Side-chain swaps in an antibody Fv against a nuclear transport factor 2 family protein

The starting design is an antibody Fv that rests, mainly through CDR-H2 and CDR-L3, on a nuclear transport factor 2 family protein from Actinomycetes.

Target: MCEGSGTVSVLDELVRMETEGWQALTTPSGADYYDEHLTANAMMAFPFGVMGREEAVESLRAGDPWASFEISEPQVVELTDDSAILVYRASAQREGAPAYTAVMTSVFVREDGRWLLAFHQQSPT

Starting design: VH: EVQLQQSGPELVRPGASMKISCKASGYTDTDFVNNWVKQSHGKNLEWIGLIDDILGFRSYNQKFKGKATLTVDKSSSTAYMELLSLTSEDSAVYYCARQIFDYYLGPYNAYWGQGTTLTVSS VL: QAVVTQESALTTSPGETVTLTCRSSTGIDDTSNYVNWVQEKPDHLFTGLIGGTSNRFPGVPARFSGSLIGDKAALTITGAQTEDEAIYFCALKRNLKKVFGGGTKLTVL

Predicted starting complex, target first:
Amino acid sequence: MCEGSGTVSVLDELVRMETEGWQALTTPSGADYYDEHLTANAMMAFPFGVMGREEAVESLRAGDPWASFEISEPQVVELTDDSAILVYRASAQREGAPAYTAVMTSVFVREDGRWLLAFHQQSPT
Amino acid sequence: EVQLQQSGPELVRPGASMKISCKASGYTDTDFVNNWVKQSHGKNLEWIGLIDDILGFRSYNQKFKGKATLTVDKSSSTAYMELLSLTSEDSAVYYCARQIFDYYLGPYNAYWGQGTTLTVSS
Amino acid sequence: QAVVTQESALTTSPGETVTLTCRSSTGIDDTSNYVNWVQEKPDHLFTGLIGGTSNRFPGVPARFSGSLIGDKAALTITGAQTEDEAIYFCALKRNLKKVFGGGTKLTVL
């Protein structure tokens, strides 16, 4: 059977967006994905603190690429027709290091027909 | 009883680069952030930047972008700061400070290294 | 661009209450612009006292307290002791970035 007869769920769209972001972060230029897909007022929150858009992109550009990642147990909370929250578990590993695991929360808003990341938070496990 | 031990004093020529180390010992399993601070003329403090132990995120004071590069080696509990293209204006005492996450206080500079004196002269 | 200003020096006596202040050209509040207080004793001994404007670090004597008074952050020492003679820095924190004040030299006579 042909999947996607022209209909894609919000969950499927946001999992695809998040996966593209993680795939970008496996390359040296991965921060460019976020420079293109963050809202103007986006924030990222981590145990060490909160970053606005510019700080987040700078920090991602300075970081080492991930060697591998896995997304599991994705869930979506639809807030409006143009906003939703994606929650999922991630496991990611840098070369020669133990796996990093966390529960991730990403808030997406639709602007001009495109999903953009407005907020991202990591809760390490 | 967390202790931060920095590398010793350095005398360097203009145009050179140098790397300062900051090794943590004692209890560190809740600490994720290493800050670096410059003290000029024995008093004025300037925040240089920070680096996270786990994710490797970095944030810099704009004044020090291109001057300082921060790295960590988690396996040895050591943070590093490299200073590039040194001039006499870089002569100062440099400190590392490790932020501790406290449920009520959040991150702040709780433990400081002893300082590393850098002298840039011809 | 923020300029953080502290008294250059203050003198107090053992048992007195003294208040050090910290002001920023861009403002201080309790929502996004927090202040940390750090003590410098002789031989470059730095100790964190207060984080998040008012939260005392565990192990810091109860005589130290932080507060917001109008548009200034304040470090109050209630019942100053001779060992409190030191230089006190405030640091304005917004997101991850920090700006230090010039430091207040406290003399206890």
């Amino acid at each position: 059977m042909c999947e996607g007869s022209g209909t894609v769920s919000v969950l499927d769209e946001l999992v695809r967006m998040e996966t593209e972001g993680w795939q970008a972060l496996t390359t040296p230029s991965g921060a460019d994905y976020y420079d293109e897909h963050l809202t103007a007022n986006a924030m990222m929150a981590f145990p060490f603190g909160v970053m606005g858009r510019e700080e987040a992109v700078e920090s991602l550009r300075a970081g080492d690429p991930w060697a591998s990642f896995e997304i599991s147990e994705p869930q979506v909370v639809e807030l409006t027709d143009d906003s939703a929250i994606l929650v999922y578990r991630a496991s990611a590993q840098r070369e020669g290091a133990p796996a990093y695991t966390a529960v991730m929360t990403s808030v997406f808003v639709r602007e001009d027909g495109r999903w953009l990341l407005a907020f991202h938070q990591q809760s390490p496990t | 009883e967390v202790q931060l031990q920095q590398s010793g004093p350095e005398l360097v020529r203009p145009g050179a680069s140098m790397k300062i180390s900051c090794k943590a010992s004692g209890y560190t399993d809740t600490d994720f952030v290493n800050n670096w601070v410059k003290q000029s003329h024995g008093k004025n403090l300037e925040w240089i930047g920070l680096i996270d132990d786990i994710l490797g995120f970095r944030s810099y004071n704009q004044k020090f972008k291109g001057k300082a590069t921060l790295t960590v080696d988690k396996s040895s509990s050591t943070a590093y700061m490299e200073l590039l293209s040194l001039t006499s204006e870089d002569s100062a005492v440099y400190y590392c400070a490790r932020q501790i996450f406290d449920y009520y206080l959040g991150p702040y500079n709780a433990y400081w290294g002893q300082g590393t004196t850098l002298t840039v002269s011809s | 661009q923020a300029v953080v200003t502290q008294e250059s020096a203050l003198t107090t006596s053992p048992g007195e209450t003294v208040t050090l202040t910290c002001r920023s050209s861009t403002g201080i509040d309790d929502t996004s612009n927090y202040v940390n207080w750090v003590q410098e004793k002789p031989d470059h001994l730095f100790t964190g006292l207060i984080g998040g404007t008012s939260n005392r670090f565990p192990g810091v004597p109860a005589r130290f307290s932080g507060s917001l008074i109008g548009d200034k952050a304040a470090l109050t020492i209630t019942g100053a002791q001779t060992e409190d003679e030191a230089i006190y820095f405030c640091a304005l924190k917004r997101n991850l970035k920090k700006v230090f004040g010039g430091g207040t030299k406290l003399t206890v006579l």

Numbering is sequential along each chain. Binder residues are marked VH or VL, and unmarked residues belong to the target. All structures and outcomes are computed predictions, untested by experiment.

VH Val33 and VH Asp52 lie against target Phe48, and VH Ile54 against Tyr100. VH Leu55 meets Phe46, Trp66 and Tyr100 and makes a backbone hydrogen bond to target Arg94, while VH Phe57 covers target Phe46, Phe48, Met51, Ser59 and Leu60. VL Leu96 adjoins Phe48, Gly49 and Met51. Beside this hydrophobic patch, Glu55 hydrogen-bonds with VH Ser59 and touches VL Lys97, and Glu58 forms a salt bridge with VH Lys65.

(1) The candidate carries VL p.Asn95Gly, and the modelled interface improves over the starting design. This CDR-L3 asparagine only grazes Val50, Gly52 and Glu55, and glycine stays marginally in touch with Val50 and Glu55. The gains lie elsewhere: VL Leu96 makes a backbone hydrogen bond to Glu55, VL Lys97 forms a salt bridge with Glu58, and VH Leu55 reaches Phe48. Glycine's backbone freedom may let the loop settle against the acidic helix. This candidate becomes the running best.

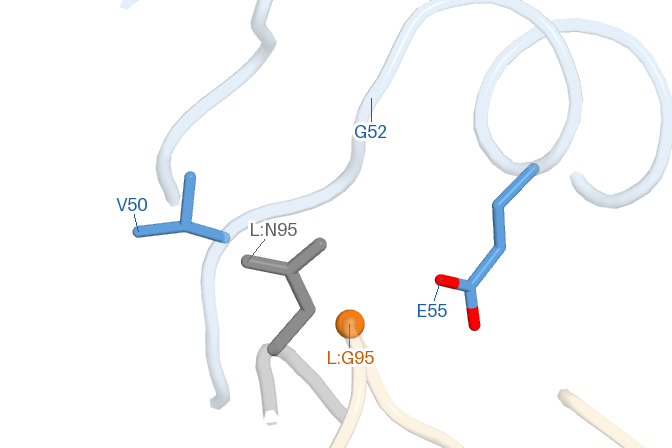
VL p.Asn95Gly, with the old side chain in gray, the new residue in orange, and target Val50, Gly52 and Glu55 in blue. Each close-up shows one of several predicted models, with close polar atoms joined by dashes; some don't hold up in repeat predictions, and the text doesn't count them.

(2) With VL p.Arg94Ile and VL p.Gly95Ala, the modelled interface deteriorates. Both original residues skim Glu55, the glycine also Val50, and the candidate cannot be placed reliably. Losing a positive charge near Glu55 or restricting the loop could be responsible, but the swaps are not separated. Neither is kept.

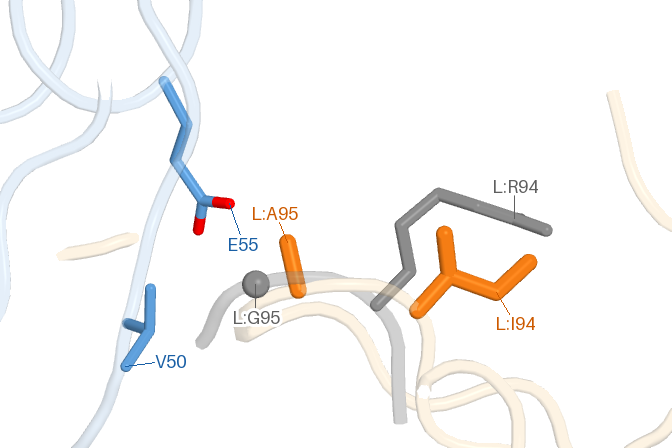
VL p.Arg94Ile and VL p.Gly95Ala with target Val50 and Glu55.

(3) VL p.Leu96Ala, made alone, causes the modelled interface to deteriorate. Leucine lies against Phe48, Gly49, Met51 and Glu55, whereas the alanine candidate has no dependable pose. In this background, the larger nonpolar side chain probably helps hold the Fv in place. The running best stands.

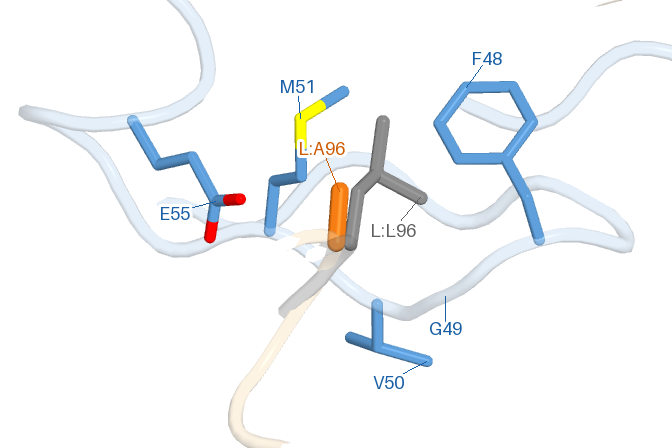
VL p.Leu96Ala with target Phe48, Gly49, Val50, Met51 and Glu55.

(4) VH p.Ile54Met and VH p.Phe57Asp are combined in CDR-H2, and the modelled interface deteriorates sharply. In the running best, the isoleucine contacts Tyr100 and Pro124, and the phenylalanine contacts target Phe48, Met51, Ser59 and Leu60. The candidate's own placement is uncertain. Burying a carboxylate on this nonpolar surface is a likely cost, although methionine may contribute. Both swaps are discarded.

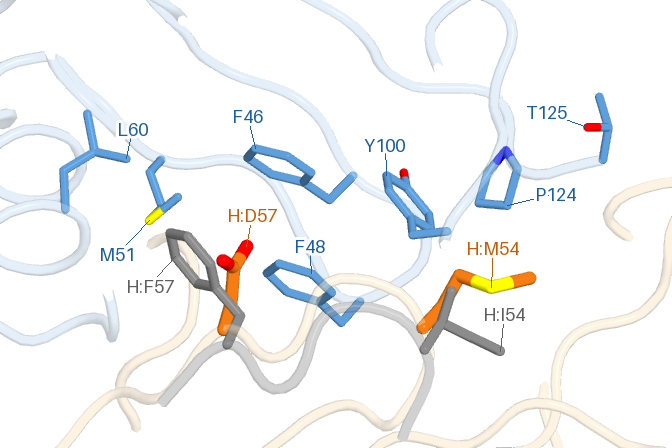
VH p.Ile54Met and VH p.Phe57Asp, laid onto the earlier design's pose, with target Phe46, Phe48, Met51, Leu60, Tyr100 and Pro124.

(5) The candidate brings together VH p.Asp52Tyr, VH p.Leu55Ile and VH p.Leu105Arg; the modelled interface improves. Where aspartate touches Phe48, tyrosine also reaches Pro47. Isoleucine keeps the Tyr100 contact and the backbone bond to target Arg94 but gives up Phe46, Phe48 and Trp66. VH position 105, in CDR-H3, makes no lasting contact in either form. An aromatic ring plausibly suits Pro47 and Phe48 better than a charge does, though no single swap can be credited. All three enter the running best.

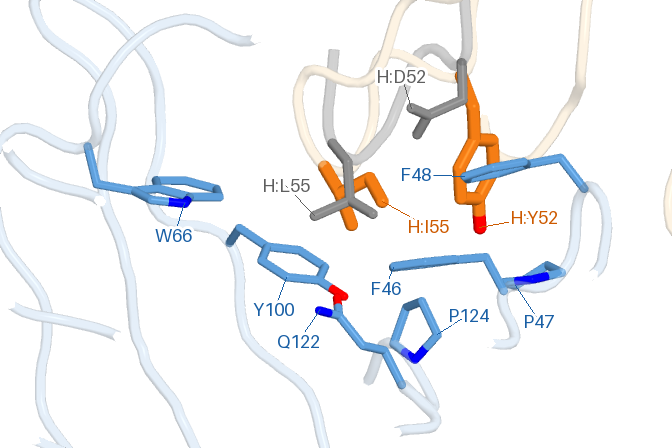
VH p.Asp52Tyr and VH p.Leu55Ile with target Phe46, Pro47, Phe48, Trp66 and Tyr100.

(6) Under VL p.Arg94Gly, VL p.Gly95Arg and VL p.Lys97Arg, the modelled interface deteriorates greatly. Between them, the original residues brush Val50, Glu55 and Glu58, and no trustworthy pose emerges for their replacements. Arginine might seem suited to the nearby glutamates, but moving the glycine and putting bulk in its place may distort CDR-L3. The running best is unchanged.

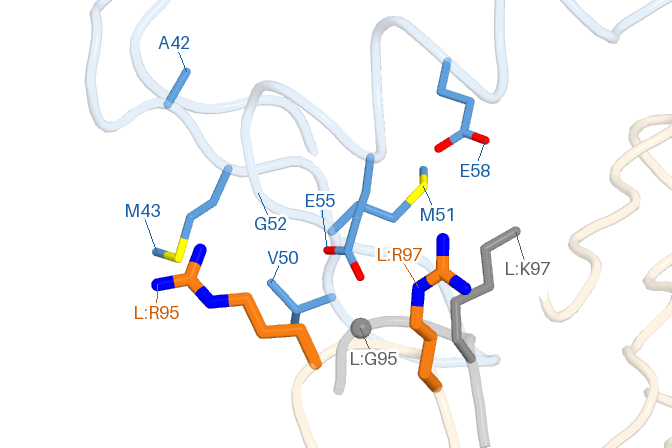
VL p.Gly95Arg and VL p.Lys97Arg with target Val50, Met51, Gly52, Glu55 and Glu58.

(7) VH p.Ile54Leu, VH p.Phe57Tyr and VL p.Leu96Phe together produce a large deterioration in the modelled interface. Beforehand, VH Ile54 rests on Tyr100, while VH Phe57 and VL Leu96 converge on Phe48 and Met51. Enlarging both converging side chains may overcrowd that surface, but there is no reliable pose to confirm this. None of the swaps is retained.

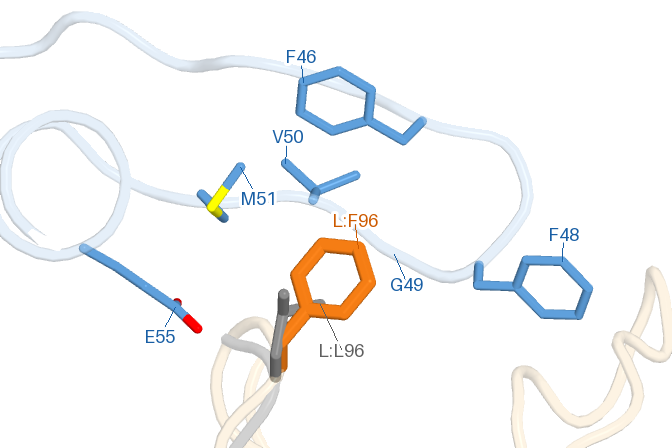
VL p.Leu96Phe with target Phe46, Phe48, Gly49, Met51 and Glu55.

(8) The sole swap is VH p.Ile55Asp, and the modelled interface deteriorates. Aspartate preserves the Tyr100 contact and the backbone bond to target Arg94, yet the Fv shifts. VH Ile54 gains Pro124, and VH Phe57 exchanges target Ser59 for target Gly63 and Arg94, while VH Val33 and VH Tyr52 both lose Phe48. A charge seems poorly accommodated beside these aromatics, and the new contacts apparently fail to offset the reduced cover of Phe48. Isoleucine stays.

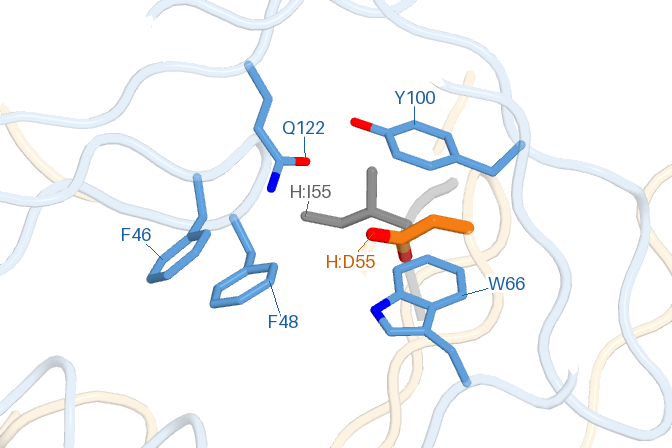
VH p.Ile55Asp with target Phe46, Phe48, Trp66, Tyr100 and Gln122.

(9) When VH p.Tyr104Ser accompanies VL p.Leu96Ala, the modelled interface improves. Alanine retains Phe48 and the backbone bond to Glu55 but sheds leucine's packing against Gly49, Met51 and Glu55. Neither residue at VH position 104 engages the target steadily, so the contacts do not explain the gain. Because the same alanine swap is unfavorable in candidate 3, the serine or the swaps inherited from candidate 5 presumably make the difference. Both new swaps are carried forward.

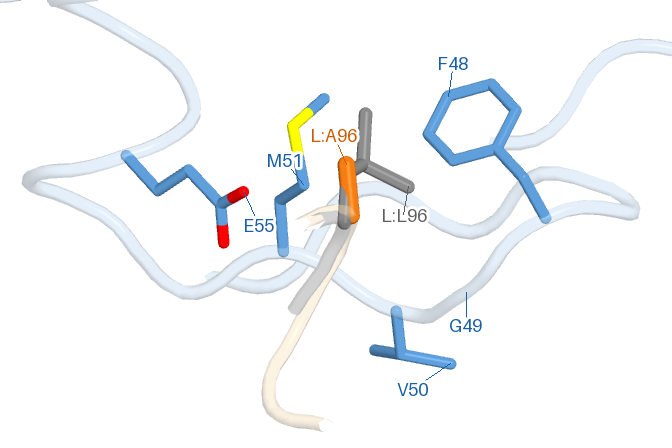
VL p.Leu96Ala beside target Phe48, Gly49, Val50, Met51 and Glu55.

(10) VH p.Asp102Thr leaves the modelled interface essentially unchanged in quality. This CDR-H3 position has no persistent target contact as either residue. VH Ile54 loses its contact with Tyr100, at no evident cost. The running best keeps aspartate.

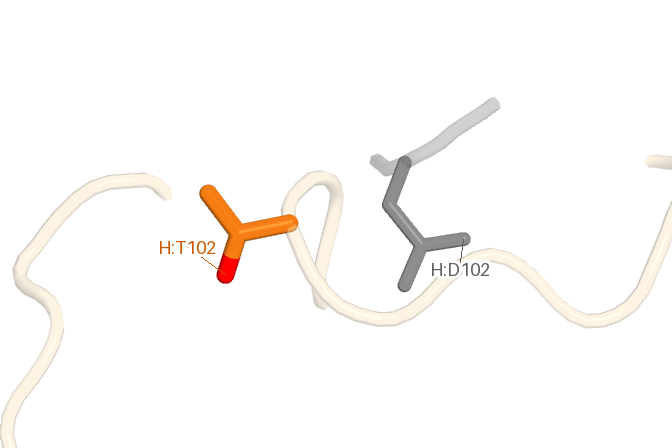
VH p.Asp102Thr, with the old binder laid onto the new pose and no target residue near enough to draw.

(11) With VH p.Ile54Pro and VH p.Phe57Leu, the modelled interface improves greatly. Proline holds Tyr100 and releases Pro124. Leucine keeps phenylalanine's contacts with target Phe48, Met51 and Ser59 and adds Phe46. VH Tyr52 also reaches Phe46, and VH Phe101 closes onto Phe48. Proline may steady CDR-H2 while the smaller leucine permits a closer fit, though their contributions are not resolved. This candidate is the new running best.

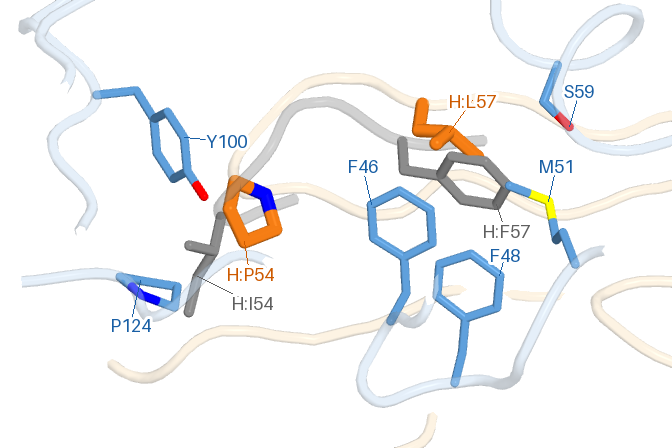
VH p.Ile54Pro and VH p.Phe57Leu with target Phe46, Phe48, Met51, Ser59, Tyr100 and Pro124.

(12) The candidate combines VH p.Ile55Val, VH p.Leu57Val and VH p.Ser59Thr, and the modelled interface deteriorates severely. VH Val55 keeps Tyr100 and the backbone bond but loses Phe46 and Trp66, both of which isoleucine reaches in the running best. VH Val57 loses target Met51 and Ser59, and VH Phe101 leaves Phe48. Threonine, like serine, makes only glancing contact. The valines appear too short to span the patch, and all three swaps are dropped.

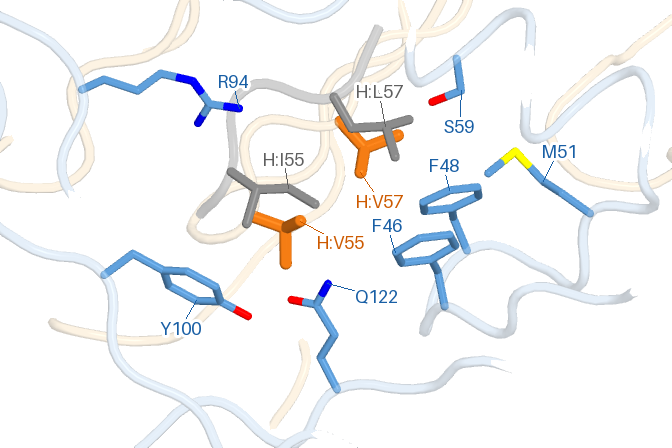
VH p.Ile55Val and VH p.Leu57Val with target Phe46, Phe48, Met51, Ser59, Arg94 and Tyr100.

(13) Pairing VH p.Tyr52Leu with VH p.Ile55Val makes the modelled interface deteriorate steeply. Tyrosine spans Phe46, Pro47 and Phe48, and isoleucine meets Phe46, Trp66 and Tyr100. The candidate has no well-defined placement, perhaps because shrinking both side chains removes too much packing around Phe46. The running best remains.

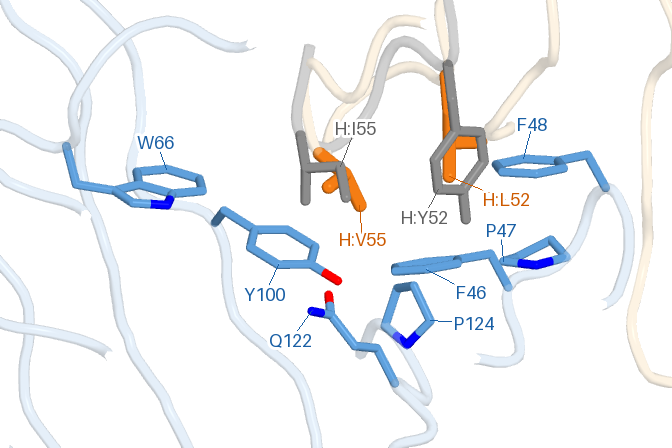
VH p.Tyr52Leu and VH p.Ile55Val with target Phe46, Pro47, Phe48, Trp66 and Tyr100.

(14) The swaps are VH p.Tyr52Trp and VL p.Arg94Tyr; the modelled interface deteriorates greatly. Tryptophan keeps Phe46, Pro47 and Phe48 and adds Pro124, but VH Ile55 loses Phe46 and VH Phe101 loses Phe48. VL Tyr94 grazes Glu55 as arginine does, without the complementary charge. The larger ring may displace its neighbors, or the lost charge may matter. Neither swap is adopted.

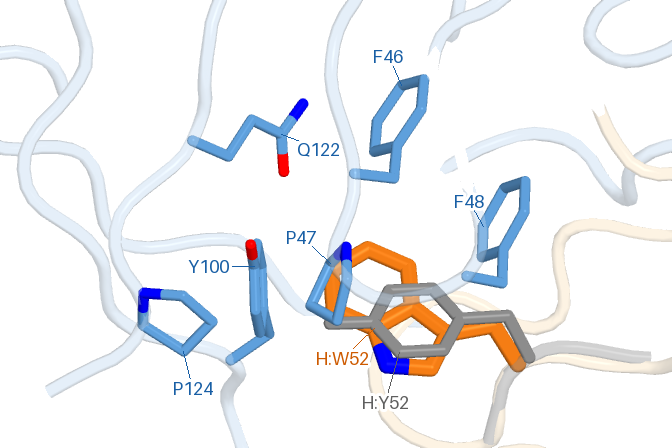
VH p.Tyr52Trp with target Phe46, Pro47, Phe48, Tyr100 and Pro124.

The overall best is candidate 11, whose modelled interface is confidently placed and greatly improved over the start. It carries p.Asp52Tyr, p.Ile54Pro, p.Leu55Ile, p.Phe57Leu, p.Tyr104Ser and p.Leu105Arg in VH, and p.Asn95Gly and p.Leu96Ala in VL.

Final design: VH: EVQLQQSGPELVRPGASMKISCKASGYTDTDFVNNWVKQSHGKNLEWIGLIYDPIGLRSYNQKFKGKATLTVDKSSSTAYMELLSLTSEDSAVYYCARQIFDYSRGPYNAYWGQGTTLTVSS VL: QAVVTQESALTTSPGETVTLTCRSSTGIDDTSNYVNWVQEKPDHLFTGLIGGTSNRFPGVPARFSGSLIGDKAALTITGAQTEDEAIYFCALKRGAKKVFGGGTKLTVL

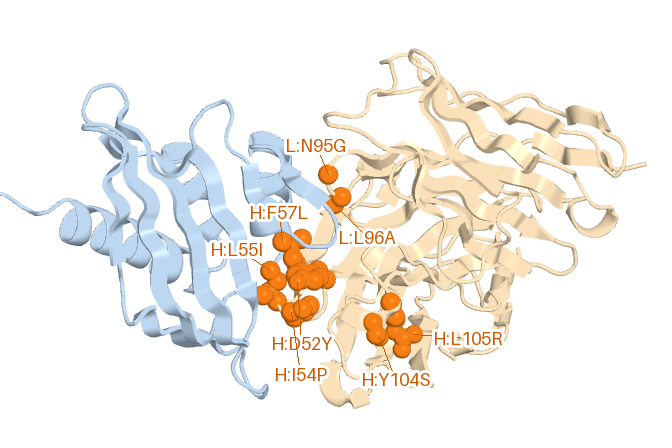
The final complex, with the target in pale blue, the binder in pale orange, and side chains that differ from the start as orange spheres.

The predictions favor a closely fitted nonpolar surface around target Phe46 and Phe48. CDR-H2 supplies its core: an aromatic ring at VH Tyr52, compact VH Pro54 against Tyr100, and medium aliphatic side chains at VH Ile55 and VH Leu57. VH Val33, VH Leu50, VH Phe101 and VL Ala96 further surround Phe48.

The favored design borders this core with polar contacts. VH Arg58 pairs with Asp64 and hydrogen-bonds to the Ala62 backbone, VL Lys97 pairs with Glu58, and VL Lys93 bonds to the Phe48 backbone. Backbone hydrogen bonds link VH Ile55 to target Arg94 and VL Ala96 to Glu55. Glycine is preferred at VL position 95, whereas alanine at VL position 96 succeeds only alongside other swaps.

The predictions disfavor aspartate at VH position 55. On the weaker evidence of combined swaps, they also argue against aspartate at VH position 57, valine at VH positions 55 and 57, leucine or tryptophan at VH position 52, added bulk where VH position 57 and VL position 96 converge, and removal of VL Arg94.